The starting design is a 71-residue helical minibinder, modelled against a putative endonuclease from Flavobacteriaceae.

Starting design: SKAYNEAMEILDDFTDSMHLADPSEYDGIGAKTNKRVAAFLKRFPDPSGKALADALRSHIKDTVAEIKANN

Target: MKKSFVYLITNKNNTVIYCGVTSNLVKRVYQHKTKYYKGFTARYNCGKLVYFEEYNSIVQAIAREKQLKAGNRKRKELLIQSINPHWKDLSEGWVFAM

Modelled complex:
Amino acid sequence: MKKSFVYLITNKNNTVIYCGVTSNLVKRVYQHKTKYYKGFTARYNCGKLVYFEEYNSIVQAIAREKQLKAGNRKRKELLIQSINPHWKDLSEGWVFAM
Amino acid sequence: SKAYNEAMEILDDFTDSMHLADPSEYDGIGAKTNKRVAAFLKRFPDPSGKALADALRSHIKDTVAEIKANN
């Protein structure tokens, strides 16, 4: 059964955090890294995956995304730091299929 | 399940369309996706399909509003 993901992606300097939801985290991260998208994440060069949560339901993942987007930056920083204190790119070493 | 896979496809297609689009297209993409969700609900009208459709509709509305505010 396919999983759903809520993720946080940031720029090189960790100054801009974008929250998103997807059913294909690998594809979505690749799209952010290659600036496939227009708009906010491309404008601020957001390509570093710093946090994600896995769900068995897109209903739960969408609800969580709304919750995180309604919160402030400090809340997102605490989540990131809880599992990724050095803000490393969690997609490092991933194989991106085209 | 077939319903769940289709709902996920609707979600990802919507996200791709919104992030590739010019601002003049945002409302149209929202409307097109809502039609896909309505068709989905007709094919999967049970409680689990309804929950997926409701979540998708809410997400479409919020995402269109958010992206318009940021662009």

Helices 1 and 3 of the binder face the target. On helix 1, Y4, M8 and L11 cover a patch around target I58 and V21. A polar stretch follows: binder D12 hydrogen bonds to target T22 and S23 and, like binder D16, forms a salt bridge with target R28, while binder H19 reaches target Y18, Y37 and K38. Helix 3 runs along a target helix, from the hydrophobic I58, V59 and I62 to the charged E65, K66 and K69.

All structures and binding outcomes here are computed predictions, not measurements. Each step makes one swap in the binder and compares the variant with the incumbent, the best design so far.

## Step 1: M8->L

With M8->L in helix 1, the modelled interaction gets stronger, and this variant becomes the incumbent. Leucine lies against target K2, S23 and I58, just as methionine does, so the contacts alone do not explain the gain. Possibly the less flexible leucine fills the same space at a lower cost in freedom of movement.

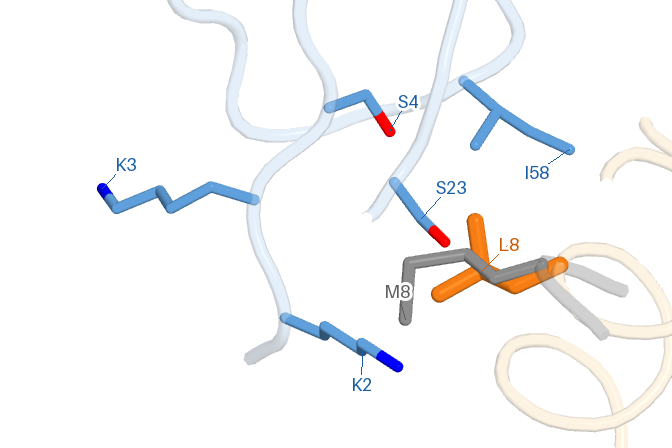
M8->L near target K2, S23 and I58, with the old side chain in gray, the new one in orange and target residues in blue. Here and below, any dashes link polar atoms that lie close in one sampled model; the description keeps to bonds found in a majority of the models.

## Step 2: Y4->L

Y4->L, near the start of helix 1, leaves predicted binding about the same, and the incumbent stays. Tyrosine touches target M1, S57 and I58, and hydrogen bonds to target S4 and the nearby backbone. Leucine keeps only the contact with I58, while farther along, binder L20 gains a backbone hydrogen bond to target K38. The tyrosine's polar network may be worth less than its extent suggests.

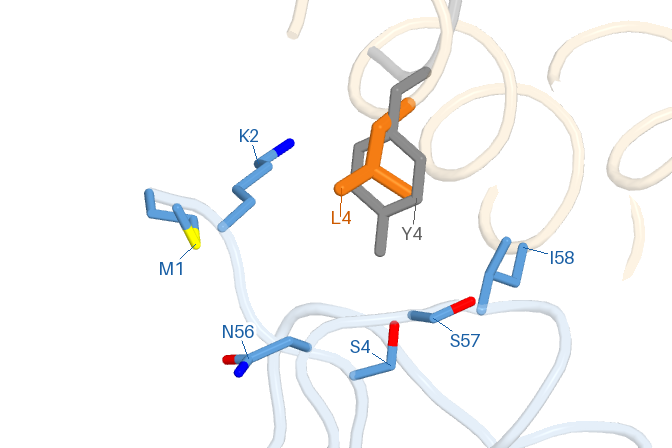
Y4->L beside target M1, K2, S4, N56, S57 and I58.

## Step 3: D62->L

D62->L in helix 3 makes no clear difference to the modelled interaction and is not kept. A salt bridge with target K66 gives way to nonpolar contact with the same residue. Lysine has a long hydrocarbon stem beneath its charge, so one kind of contact may compensate for the other.

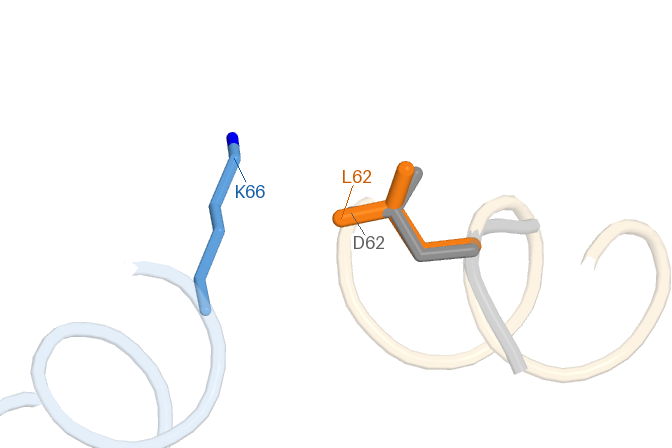
D62->L next to target K66.

## Step 4: L52->M

The variant with L52->M in helix 3 is expected to be a stronger binder and takes over as incumbent. Leucine only grazes target I58 and V59, whereas methionine settles against I58, probably because its longer, unbranched chain reaches farther.

The neighbours adjust too. Binder A7 now meets target I58, and binder A55 meets target I62. Binder Y4 gains contact with target N56 but loses its hydrogen bond to the backbone of target I58.

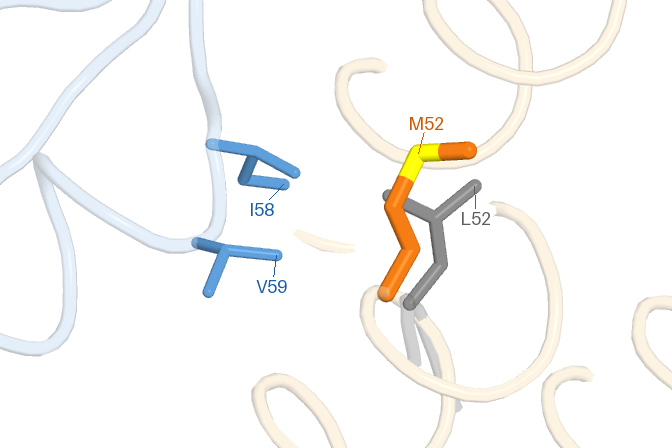
L52->M with target I58 and V59.

## Step 5: R43->K

After R43->K in helix 2, the modelled interaction is essentially unchanged, so arginine stays. Neither side chain makes lasting contact with the target, and both are positively charged, which gives the interface little to respond to.

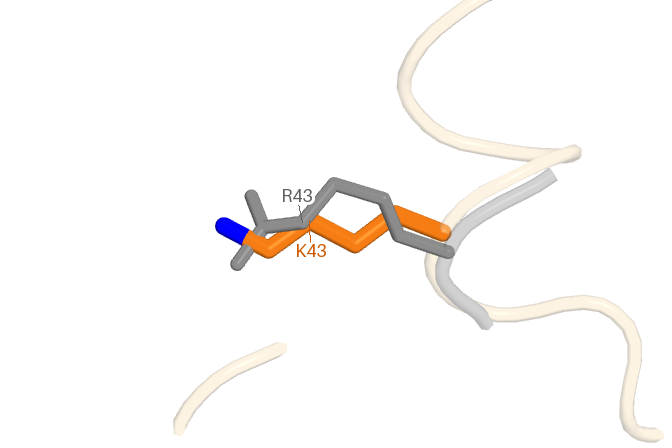
R43->K, with no target residue close enough to be drawn.

## Step 6: Y4->W

Y4->W weakens the modelled interaction and is dropped. Tryptophan keeps the hydrogen bond to the backbone of target K2 and still touches target N56 and S57. It loses the hydrogen bond to target S4 and the packing against K2 and I58. Since leucine also gives up S4 in step 2 without penalty, losing I58 is the likelier cause.

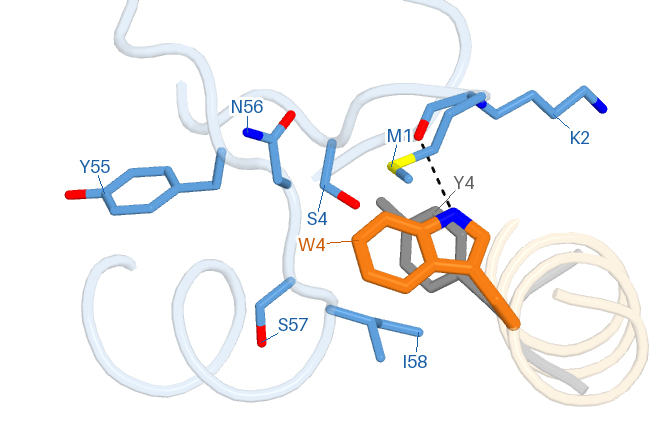
Y4->W among target K2, S4, N56, S57 and I58.

## Step 7: T15->E

Predicted binding holds level with T15->E in helix 1, and the incumbent stands. Threonine rests against target R28, while glutamate merely brushes target Y18, V21 and R28. An acid near an arginine suggests a salt bridge, but none appears, perhaps because binder D12 and D16 already pair with that residue.

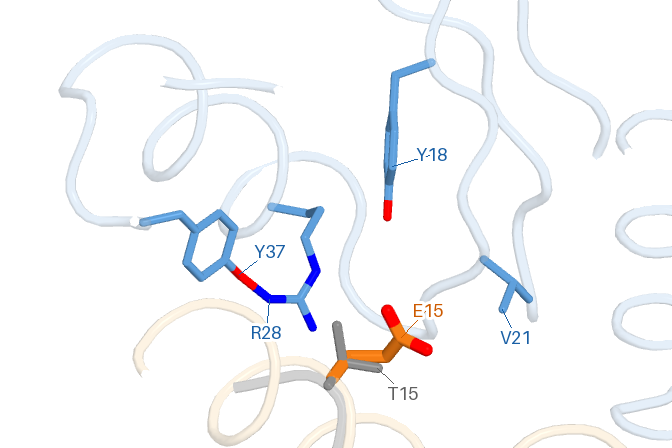
T15->E near target Y18, V21, R28 and Y37.

## Step 8: Y4->L

Y4->L, now made on the incumbent carrying M52, strengthens the modelled interaction and is carried forward. Leucine again gives up the tyrosine's hydrogen bonds and touches only target I58. Elsewhere, binder H19 gains packing against target Y18, and binder A7 eases away from target I58.

The same swap is neutral in step 2, and the two backgrounds differ only at binder position 52. L4 and M52 both meet target I58, so they may fit around it better together. A swap's value can depend on its neighbours.

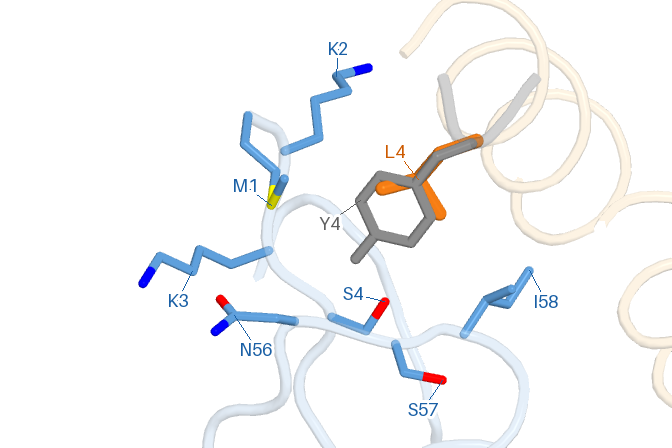
Y4->L with target K2, S4, N56, S57 and I58.

## Step 9: S24->D

S24->D in helix 2 is expected to bind about as well as the incumbent and is not adopted. Neither serine nor aspartate holds a contact with the target. Binder L20 picks up a backbone hydrogen bond to target K38, without evident benefit.

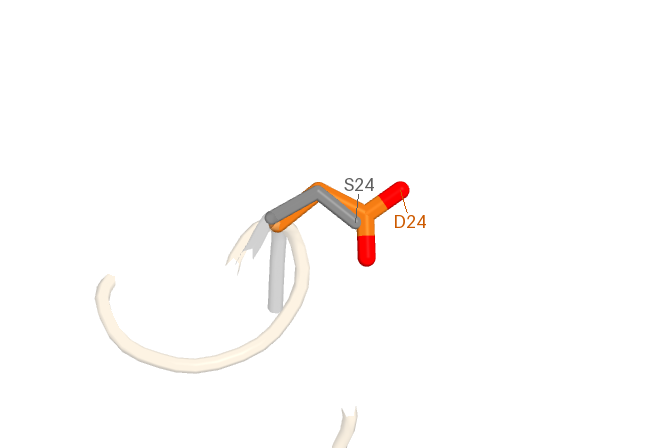
S24->D, with no target residue near enough to show.

## Step 10: H19->Q

With H19->Q, late in helix 1, the modelled interaction hardly moves, and histidine stays. Histidine sits against target Y18 and Y37, hydrogen bonds to Y18, and pairs backbone to backbone with target K38. Glutamine instead touches and hydrogen bonds to Y37. New contacts from binder D12, D16 and L20 to target R28, Q31 and K35, respectively, may offset what is lost.

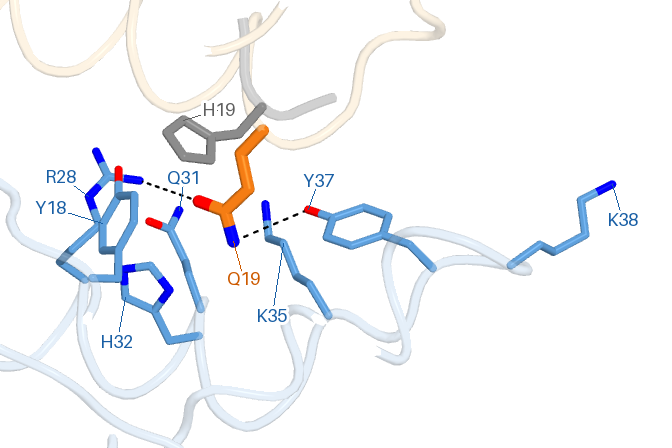
H19->Q near target Y18, R28, Q31, K35, Y37 and K38.

## Step 11: H59->F

H59->F in helix 3 ties with the incumbent in predicted binding and is set aside. Phenylalanine keeps the contact with target I62 and adds target V21, but cannot make histidine's hydrogen bond to target E65. Binder H19 also loses its packing against target Y18. The added hydrophobic contact seems to balance these losses.

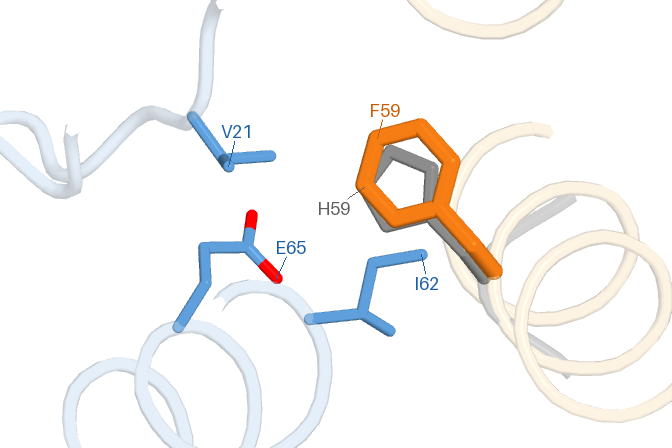
H59->F beside target V21, I62 and E65.

## Step 12: S58->W

The modelled interaction is about as strong after S58->W in helix 3, so serine remains. Its hydrogen bond to target K66 is replaced by a large ring lying against target I62 and K66. Binder D62 shifts its salt bridge from target K66 to K69 and comes close to the like charge of target E65. That disturbance may cancel whatever the ring adds.

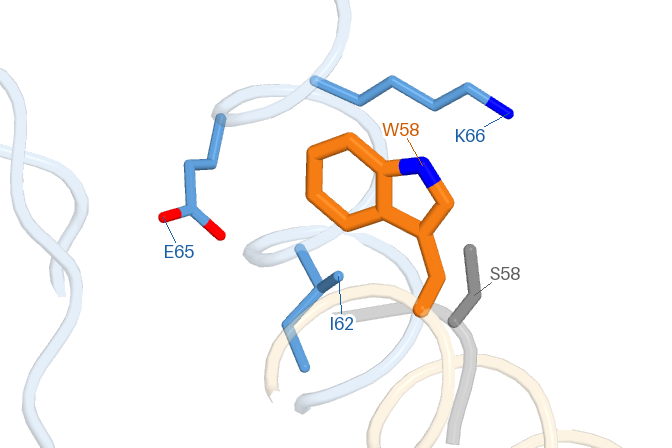
S58->W alongside target I62, E65 and K66.

## Step 13: N71->Q

N71->Q, at the binder's C-terminus, has no clear effect on predicted binding and is not retained. Although asparagine hydrogen bonds to target R43 in the starting design, it has no stable partner in the incumbent, and glutamine finds none either. This end of the chain probably contributes little.

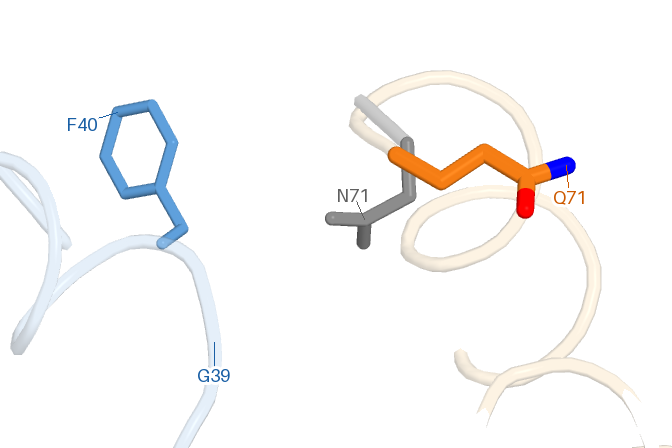
N71->Q near target G39 and F40.

## Step 14: D12->P

With D12->P in the middle of helix 1, the modelled interaction gets much weaker, and the swap is rejected. Aspartate hydrogen bonds to target T22 and S23, including the S23 backbone, and forms a salt bridge with target R28. Proline only skims S23 and R28, and new contacts from binder L8 and L11 do not make up for it. The lost polar network is the likely cause, and proline may also strain the helix.

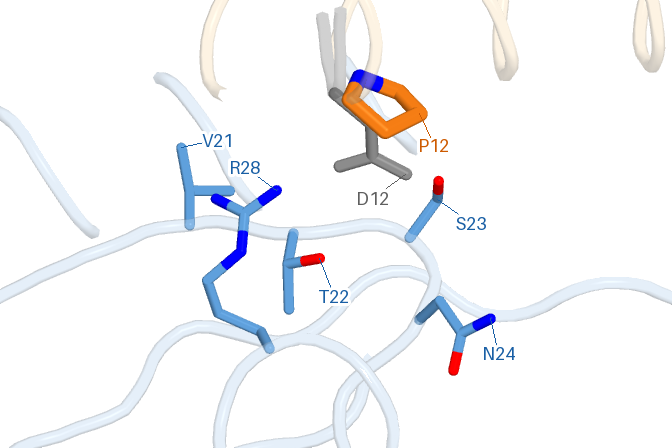
D12->P facing target T22, S23 and R28.

## Step 15: L11->Y

L11->Y in helix 1 is expected to give a far weaker binder, so leucine stays. Tyrosine keeps leucine's contacts with target V21 and I58, and even adds target I62 and a hydrogen bond to target E65. However, binder D12 loses its hydrogen bond to target T22. The bulky ring may shift helix 1 out of its best position; more contacts need not mean a better fit.

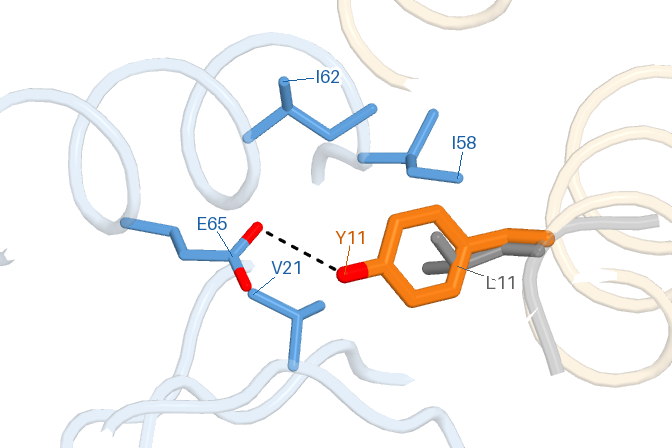
L11->Y among target V21, I58, I62 and E65.

## Step 16: H19->G

H19->G leaves the modelled interaction roughly where it is, and the incumbent holds. Glycine loses the contacts with target Y18 and Y37 but preserves the backbone hydrogen bond with target K38. Together with the glutamine result, this suggests that the histidine ring is dispensable, however well connected it looks.

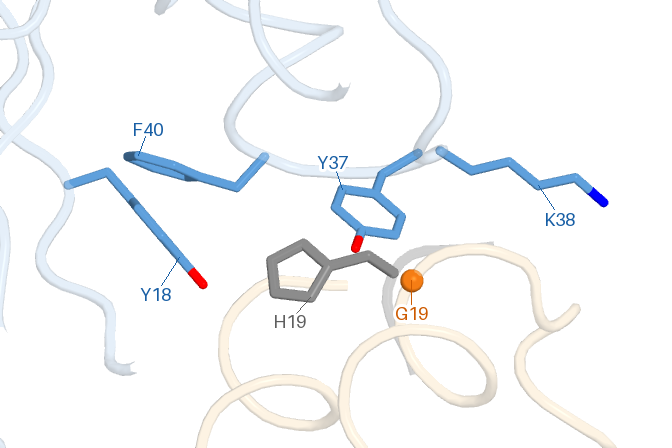
H19->G beside target Y18, Y37 and K38.

## Step 17: A7->V

Predicted binding gets weaker with A7->V in helix 1, and alanine is kept. Both side chains make only glancing contact with target I58, so valine's bulk gains nothing there. Meanwhile, binder D12 loses its hydrogen bond to the backbone of target S23. Valine is beta-branched and less suited to helices than alanine, and it may disturb how this one sits.

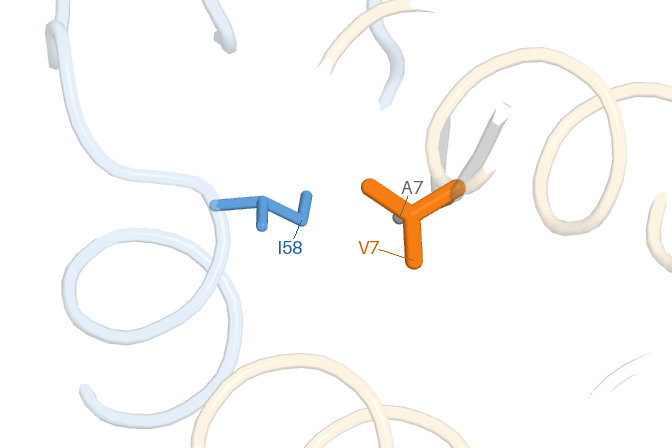
A7->V next to target I58.

## Step 18: D12->H

D12->H makes the modelled interaction far weaker and is discarded. Histidine hydrogen bonds to target K27 and R28, but the bonds to target T22 and S23 and the salt bridge with R28 are gone. Histidine is much easier to fit into a helix than proline, so their shared outcome points to the loss of aspartate's compact, negatively charged group.

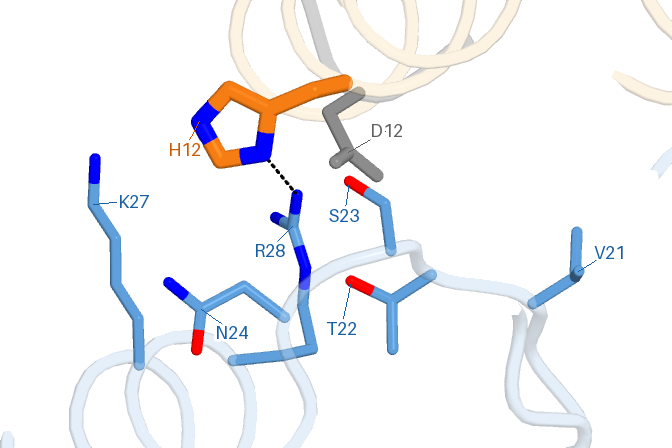
D12->H facing target T22, S23, K27 and R28.

## What this target wants

The best design of the series carries M8->L, L52->M and Y4->L. It is expected to be a much stronger binder than the starting design, and its interface is predicted with confidence.

Final design: SKALNEALEILDDFTDSMHLADPSEYDGIGAKTNKRVAAFLKRFPDPSGKAMADALRSHIKDTVAEIKANN

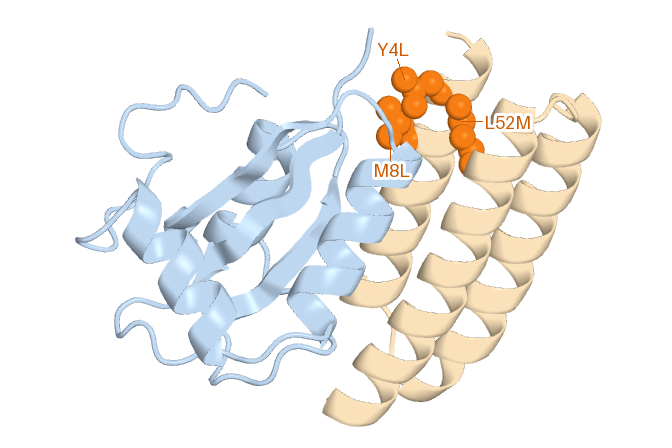
The final complex, with the target in pale blue, the binder in pale orange and the side chains that differ from the start as orange spheres.

The predictions favor medium-sized, nonaromatic hydrophobic side chains around target I58: leucine at binder positions 4, 8 and 11, and methionine at 52. Every retained swap touches that isoleucine, though leucine at 4 helps only once M52 is present. Extra bulk nearby is disfavored, whether tryptophan at 4, valine at 7 or, most severely, tyrosine at 11.

Beside this patch, they favor aspartate at binder position 12, engaging target T22, S23 and R28. Both replacements tried there sharply weaken predicted binding, and the unfavorable swaps at 7 and 11 each cost it a hydrogen bond.

Binder positions 15, 19, 58, 59 and 62 tolerate the swaps tried without clear gain, as do 24, 43 and 71, which lack lasting target contacts. Overall, the predictions favor a close hydrophobic fit around target I58, with no added bulk that loosens the hold of binder D12.